Student: The target is a gamma-glutamylcyclotransferase family protein from Synechococcaceae, with this sequence: MFVYGSLKRGERFHHQLAGATFEGTAELQGLELYDLGPFPMAIANAQAETPVNGELYRLNAQQLQALDHFEGAPRLYQRTLHVLADCREAWVYLGTRQQVRFVRAIPSGCWRGSDRHQPAAREGQGNGQT

The starting binder is an antibody Fv, numbered sequentially along each chain: VH: QVQLQESGPGLVKPSETLSLTCTVSGFSVSDFNLHWVRQAPGKGLEWLGVIEDDGTTTYNTPFTSRLTISVDTSKNQFSLKLSSVTAADTAVYYCAREEQLVILHWGQGTLVTVSS VL: EIVLTQSPDFQSVTPKEKVTITCRASQSVNYFLHWYQQKPDQSPKLLIKHIEALMSGIPSRFSGSGSGTDFTLTINSLEAEDAATYYCQQNHSGIPTFGQGTKLEIK

Co-folded model of the target and the binder:
């Protein structure tokens, strides 16, 4: 499983991966990343030039099913198989273009929940999410 | 500018079919997930169903046998039909558009009264 | 079906006071908990999406918090125009559902 958002180490929902084996950091090509506020959403785009940064976890079938429920799959997120640069296969949760319409992109491909800790006046800082 | 407007008969007889149309502007009905929500007088909001941009429909469980949501792309409209109505179906009916996973843009609502 | 239970059902409040409305979900809804304001004879208006993300044009006195099953809408220093009914709504899994509503009135 490749995770790029709130499931990462140090992020709000990392505990949803309790018992999974951390396999390291990774990058995925062919994705665009968007900022929905408290969490990000990636969508497929084979022409995307900047990789999305994330973390890899080994899951058993029960852990995968629990994570599908947590992510509201398949209705909210769709779990899709992708090939990493090192030819390993990983599951990733993706949204659709329709779901991120009018949402601010994250061109860096790097999302961190810590960039969202500031008070409600944070919106006056411009694009602190990219 | 995104706008949604409900239209249809304000009075429907029991056992008949309630039929409403939502006319939209500022977007195409084929590009968004579109919802119907109702509110009985003095009561809370009740979600009825959605038609997705790919034409897939999902209905609230009590309504699966009576409810039809459809689009007319040529008129840029989507509609609600609720068959076999009773007084319990008296409500304000809202059409709405989903954006960023939430229902964001609402019509003004139209009251439909079910009475003999 | 995920049931959302709001508390209180009704509250009469004085301007400038802090108001807290709670929403409890019958099961976890992840980020997919939203807050709407509805004034008499008006359509619902989205205040806060995804627990805590304040919508554009909504005053900063409104805030959302919570996780899992327990969520809170807070109004710091209530204004007279905040008299309305407030609904939580979830769209995590199954069909979307609304809480029963919380009506705020000004003294």
């Amino acid at each position: 499983m490749f995770v790029y958002g709130s499931l990462k180490r140090g992020e709000r929902f990392h505990h949803q991966l309790a018992g999974a084996t951390f396999e390291g950091t990774a990058e995925l090509q062919g994705l665009e990343l968007y900022d929905l506020g408290p969490f990000p959403m990636a969508i497929a785009n084979a022409q995307a030039e900047t990789p999305v940064n994330g973390e890899l976890y080994r899951l058993n079938a029960q852990q995968l099913q629990a994570l599908d429920h947590f992510e509201g799959a398949p209705r909210l997120y769709q779990r899709t198989l992708h090939v990493l640069a090192d030819c390993r296969e990983a599951w990733v949760y993706l949204g659709t273009r329709q779901q991120v319409r009018f949402v601010r992109a994250i061109p860096s491909g790097c999302w961190r929940g810590s960039d969202r800790h500031q008070p409600a006046a944070r919106e006056g800082q411009g694009n602190g999410q990219t | 500018q995104v706008q949604l407007q409900e239209s249809g008969p304000g009075l429907v007889k029991p056992s008949e079919t309630l039929s409403l149309t939502c006319t939209v502007s500022g977007f195409s009905v084929s590009d968004f997930n579109l919802h119907w929500v109702r509110q009985a007088p003095g009561k809370g909001l009740e979600w009825l169903g959605v038609i997705e941009d790919d034409g897939t429909t999902t209905y609230n469980t009590p309504f699966t046998s009576r409810l039809t949501i459809s689009v007319d792309t040529s008129k840029n409209q989507f509609s609600l039909k609720l068959s076999s109505v009773t007084a319990a179906d008296t409500a304000v009916y809202y059409c709405a558009r989903e954006e960023q996973l939430v229902i964001l843009h609402w019509g003004q609502g139209t009251l439909v009264t079910v009475s003999s | 079906e995920i049931v959302l239970t709001q508390s209180p059902d009704f509250q009469s409040v004085t301007p400038k006071e802090k108001v807290t409305i709670t929403c409890r979900a019958s099961q976890s809804v992840n980020y997919f908990l939203h807050w709407y304001q509805q004034k008499p004879d008006q359509s619902p208006k989205l205040l806060i999406k995804h627990i805590e993300a304040l919508m554009s044009g909504i005053p900063s006195r409104f805030s959302g918090s919570g996780s899992g099953t327990d969520f809170t809408l807070t109004i710091n220093s209530l204004e007279a125009e905040d008299a309305a009914t407030y609904y939580c709504q979830q769209n995590h899994s199954g069909i979307p559902t609304f809480g029963q509503g919380t009506k705020l009135e000004i003294k």

Where does it sit on the target?

Tutor: The site is mostly loops. The light chain covers target Arg12, Pro38, Phe39, Arg75 and Leu76, along with the helical His69 and Phe70, while the heavy chain meets target Arg101 through Val103. The structures and the effects on binding are all computational predictions, not experimental measurements.

Student: What happens with light-chain Asn91 to Phe, in CDR-L3?

Tutor: It ranks about the same, so the starting design remains the current lead. The backbone hydrogen bond to target Arg75 disappears, and Phe only grazes target Leu76. New contacts elsewhere, including heavy-chain Leu101 against that leucine, may offset the loss.

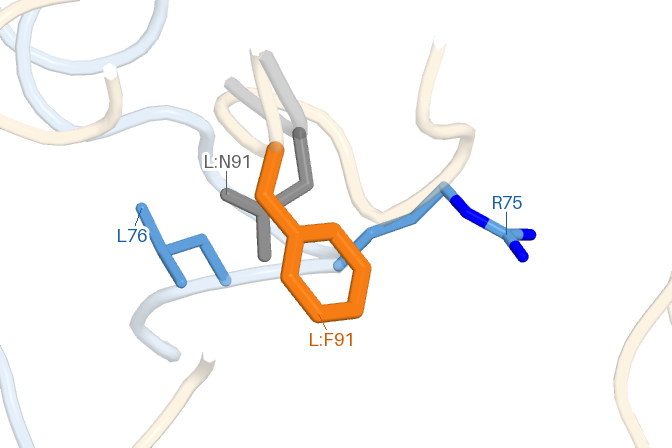
Light-chain Asn91 (gray) to Phe (orange), with target Arg75 and Leu76 in blue. Each close-up shows one of several predicted models, with close polar atoms joined by dashes; the discussion ignores those that don't recur across predictions.

Student: And light-chain Gly94 to Ser, in the same loop?

Tutor: This mutant is a better predicted binder and becomes the current lead. Either residue only brushes target Arg75, but neighboring light-chain Ser93 gains a backbone hydrogen bond to it. Serine is less flexible than glycine and may steady the loop in a suitable shape.

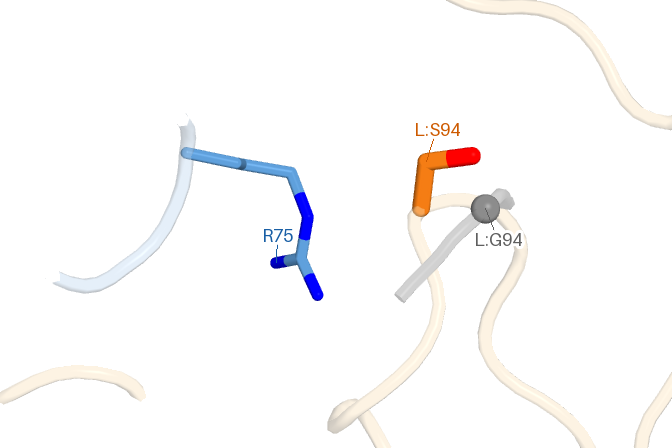
Light-chain Gly94 to Ser, beside target Arg75.

Student: What about adding light-chain Pro96 to Tyr?

Tutor: The substitution is computed to be favorable and is carried forward. Proline has no steady target contact, and tyrosine only just reaches target Arg75. The benefit may be indirect, since light-chain Ser94 now rests against that arginine and heavy-chain Leu101 against target Leu36.

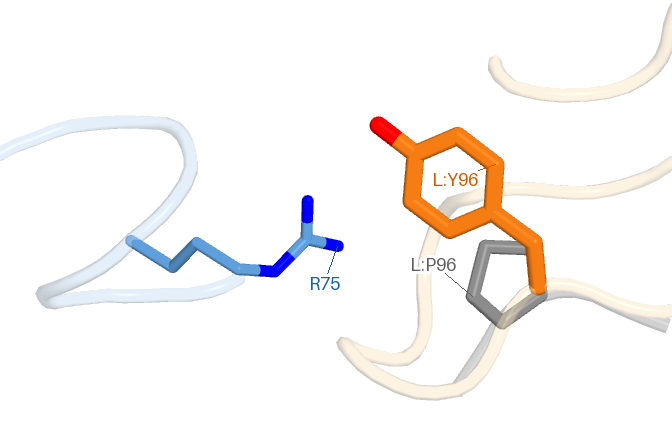
Light-chain Pro96 to Tyr, with target Arg75.

Student: How does light-chain Glu52 to Tyr fare together with light-chain His92 to Val?

Tutor: The pair ranks far worse and is dropped. In CDR-L2, Tyr52 keeps contact with target Pro38 but cannot replace glutamate's salt bridges to target Arg12 and Arg116. In CDR-L3, Val92 trades hydrogen bonds to target His69, Phe70 and Arg75 for nonpolar contact with Leu76. Both substitutions remove polar interactions, so either or both could be responsible.

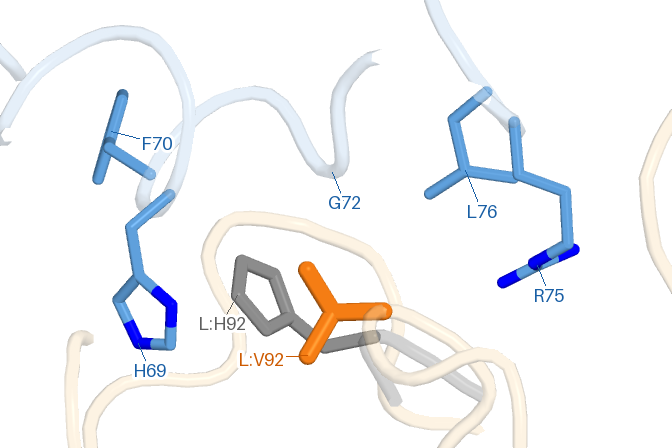
Light-chain His92 to Val, with target His69, Phe70, Gly72, Arg75 and Leu76.

Student: What does heavy-chain Asp53 to Tyr do in CDR-H2?

Tutor: Predicted binding is essentially unchanged, and Asp stays. The ring lies against target Gln98, which aspartate hardly reaches, but heavy-chain Leu101 loses touch with target Leu36. These changes may cancel.

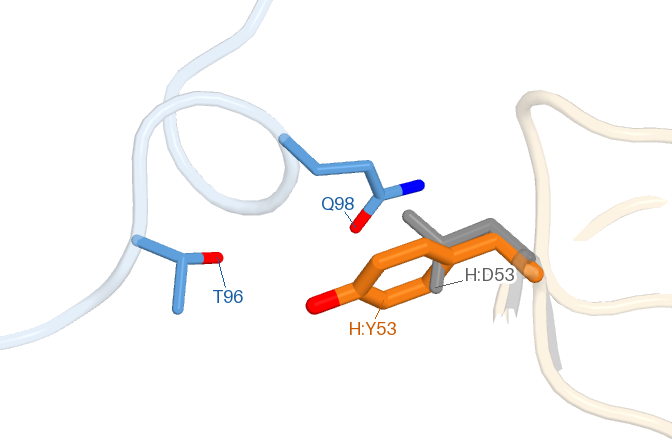
Heavy-chain Asp53 to Tyr, near target Thr96 and Gln98.

Student: And light-chain Ser94 to Glu?

Tutor: That is computed to be about neutral, so the current lead keeps Ser. Both residues lean on target Arg75. An acid beside an arginine might suggest a salt bridge, but none appears in the model.

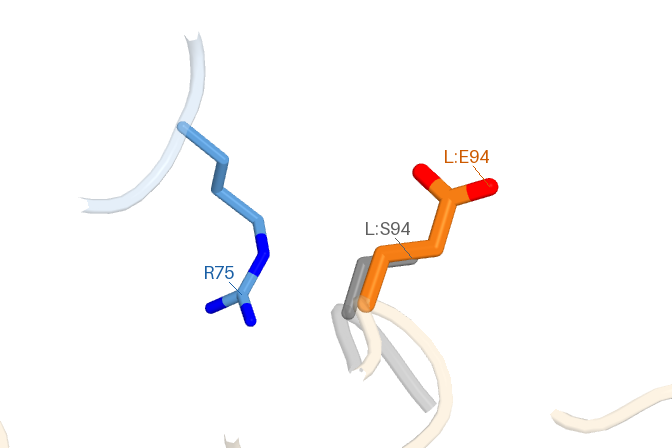
Light-chain Ser94 to Glu, next to target Arg75.

Student: What comes of light-chain Phe32 to Trp combined with light-chain His50 to Tyr?

Tutor: Together they are predicted to stabilize the complex, and both enter the current lead. Trp32, in CDR-L1, covers target Phe39 and Leu76 just as Phe does. Tyr50, in CDR-L2, keeps histidine's contacts with target Pro38 and Phe39 and extends to Leu36. Nearby, heavy-chain Leu101 shifts from target Leu36 to Leu76, and heavy-chain Gln100 moves its hydrogen bond from the backbone of target Phe102 to that of Arg101. Larger rings plausibly suit this hydrophobic patch, though this mutant alone cannot divide the credit.

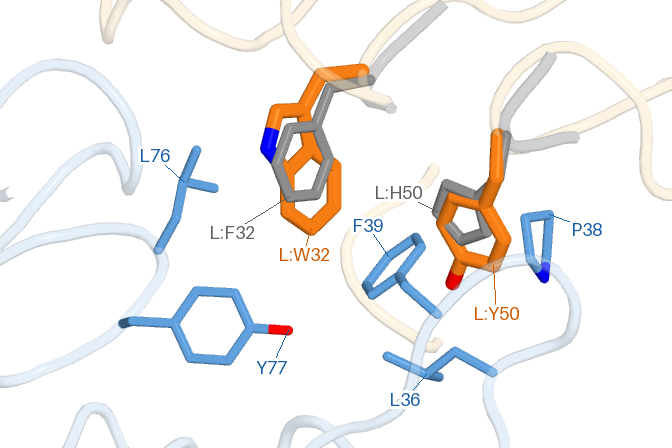
Light-chain His50 to Tyr and Phe32 to Trp, with target Leu36, Pro38, Phe39, Leu76 and Tyr77.

Student: How about heavy-chain Arg97 to Tyr, in CDR-H3?

Tutor: It ranks level with the current lead and is not kept. Arginine only skims target Phe102, and tyrosine finds no lasting contact, so the position seems peripheral. Heavy-chain Phe27 and Asp31 pick up contacts with target Phe102 and Arg101, respectively, without evident benefit.

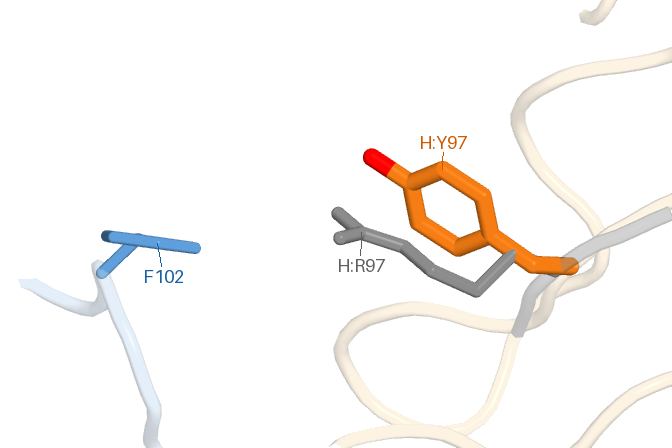
Heavy-chain Arg97 to Tyr, with target Phe102.

Student: What is the prediction for light-chain Asn91 to Trp?

Tutor: This is a far poorer predicted binder, so Asn stays. Asparagine's backbone hydrogen-bonds to target Arg75, but the mutant cannot be placed reliably, leaving no new contacts to explain the result. Since Phe is tolerated here in the starting design, tryptophan may be too bulky, or the altered surroundings may leave less room.

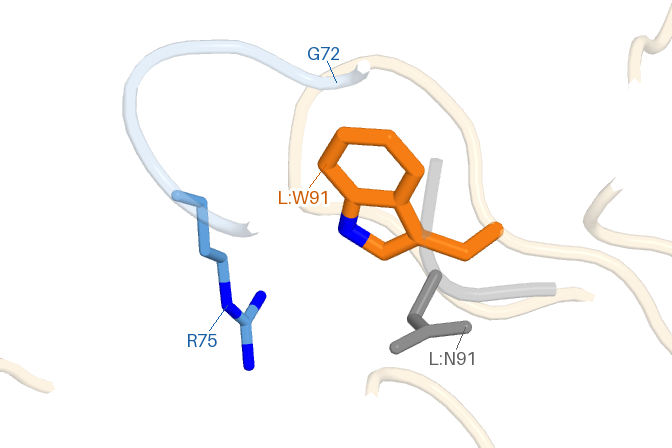
Light-chain Asn91 to Trp, with target Gly72 and Arg75.

Student: What if light-chain Tyr50 goes back to His, with light-chain Trp32 still present?

Tutor: The reversion is predicted to destabilize the complex greatly, and Tyr is retained. Histidine still meets target Pro38 and Phe39 but falls short of Leu36. Light-chain Tyr31 also swaps its hydrogen bond to the backbone of target Pro38 for one to Ser6. This isolates Tyr50 as important in the current lead, perhaps both for its reach and for positioning Tyr31.

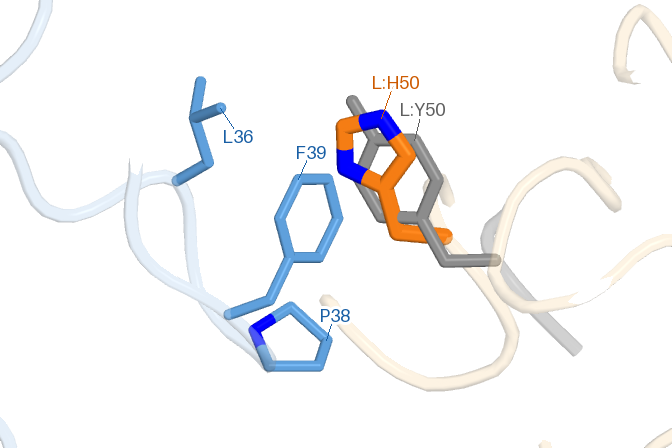
Light-chain Tyr50 to His, with target Leu36, Pro38 and Phe39.

Student: And light-chain Tyr31 to Met, in CDR-L1?

Tutor: The ranking hardly moves, and the current lead stands. Methionine preserves contact with target Arg12, Phe13, Pro38 and Phe39, while giving up Ser6 and the hydrogen bond to Pro38. Filling this space appears to matter more than that bond, so its loss alone probably does not explain the His50 result.

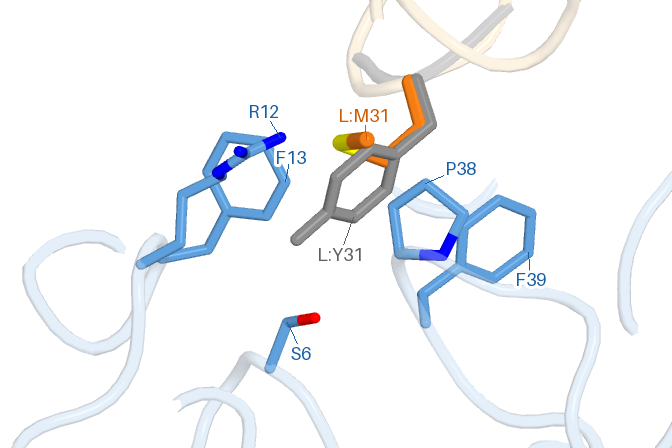
Light-chain Tyr31 to Met, among target Ser6, Arg12, Phe13, Pro38 and Phe39.

Student: How does heavy-chain Gln100 to Trp compare, in CDR-H3?

Tutor: It is computed to be unfavorable and is set aside. Both side chains touch target Val103, but tryptophan lacks glutamine's hydrogen bond to the backbone of target Arg101. The added bulk apparently offers nothing to replace it.

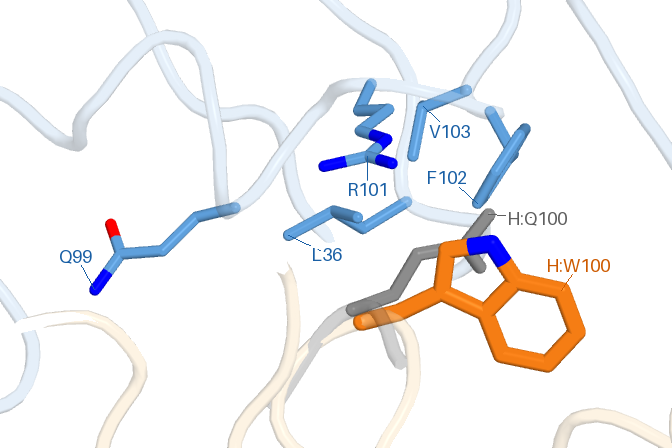
Heavy-chain Gln100 to Trp, with target Leu36, Gln99, Arg101, Phe102 and Val103.

Student: What about light-chain Glu52 to Pro?

Tutor: The mutant ranks worse, so Glu remains. Proline still touches target Pro38, but the salt bridges to target Arg12 and Arg116 vanish, and light-chain Tyr31 loses contact with target Ser6 and Arg12. A new backbone hydrogen bond from light-chain Ile51 to that Arg12 does not appear to compensate. Like the double mutant containing Tyr52, this suggests the negative charge is useful, although proline may also distort the loop.

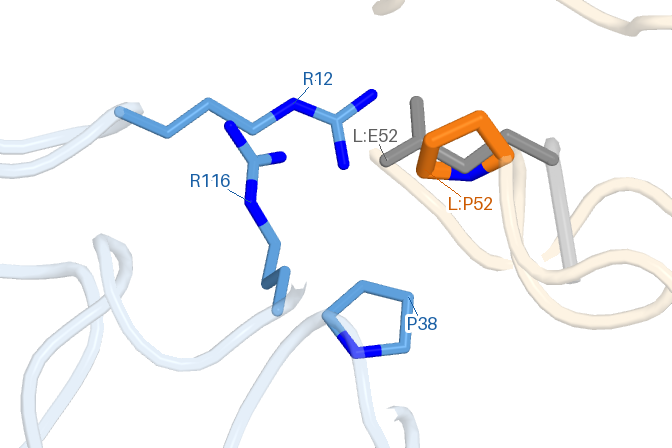
Light-chain Glu52 to Pro, with target Arg12, Pro38 and Arg116.

Student: And light-chain Tyr50 to Leu?

Tutor: Leucine makes a much poorer predicted binder and is not adopted. It touches target Leu36, Pro38 and Phe39 just as tyrosine does, so merely reaching Leu36 is not enough. Light-chain Tyr31 loses its contacts with target Ser6 and Arg12 and its hydrogen bond to Pro38. Taken with the His mutant, this suggests that tyrosine's long, flat shape fits the patch and supports the neighboring loop.

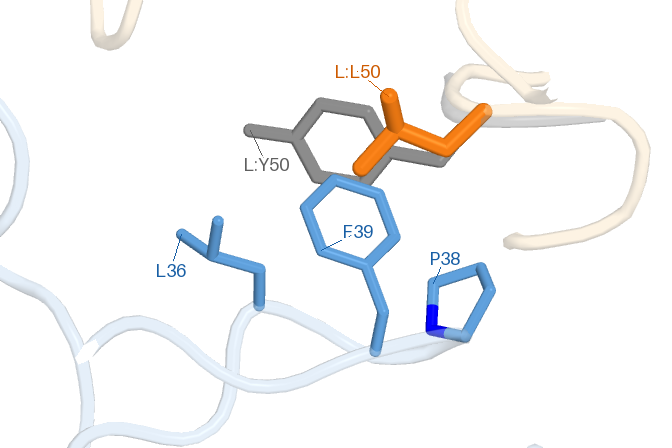
Light-chain Tyr50 to Leu, beside target Leu36, Pro38 and Phe39.

Student: Which design ranks best overall?

Tutor: The one carrying light-chain Phe32 to Trp, His50 to Tyr, Gly94 to Ser and Pro96 to Tyr, with the heavy chain unchanged. It ranks far better than the start, and its interface is modeled with confidence. Its sequence is: VH: QVQLQESGPGLVKPSETLSLTCTVSGFSVSDFNLHWVRQAPGKGLEWLGVIEDDGTTTYNTPFTSRLTISVDTSKNQFSLKLSSVTAADTAVYYCAREEQLVILHWGQGTLVTVSS VL: EIVLTQSPDFQSVTPKEKVTITCRASQSVNYWLHWYQQKPDQSPKLLIKYIEALMSGIPSRFSGSGSGTDFTLTINSLEAEDAATYYCQQNHSSIYTFGQGTKLEIK

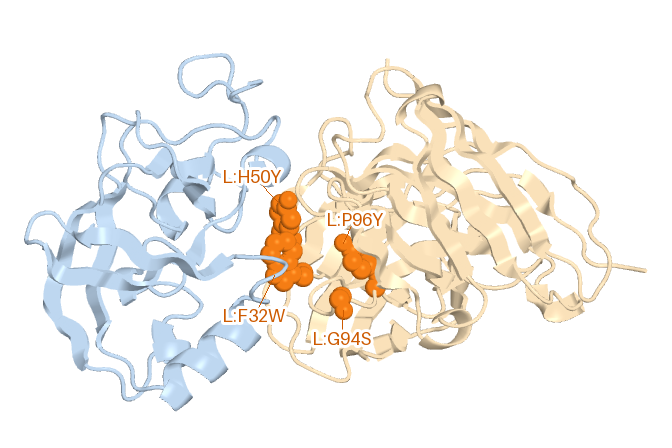
The whole final complex, with the target pale blue, the binder pale orange and side chains that differ from the start as orange spheres.

Student: What does this target want from a binder?

Tutor: The predictions favor aromatic cover for the hydrophobic patch of target Leu36, Pro38, Phe39 and Leu76, most clearly from light-chain Tyr50. Light-chain Trp32 shares that patch, though its separate benefit is unproven, and light-chain position 31 accepts Tyr or Met.

Around the patch they favor polar partners: light-chain Glu52 for target Arg12 and Arg116, heavy-chain Gln100 for the backbone of target Arg101, and probably light-chain His92 for the backbone of target His69 and Phe70. Light-chain Ser94 and Tyr96 seem to help set CDR-L3 against target Arg75.

They argue against His or Leu at light-chain 50, Pro at light-chain 52, replacing light-chain Glu52 and His92 together with Tyr and Val, and Trp at light-chain 91 or heavy-chain 100. Tyrosine at the margins, at heavy-chain 53 or 97, brings no predicted gain.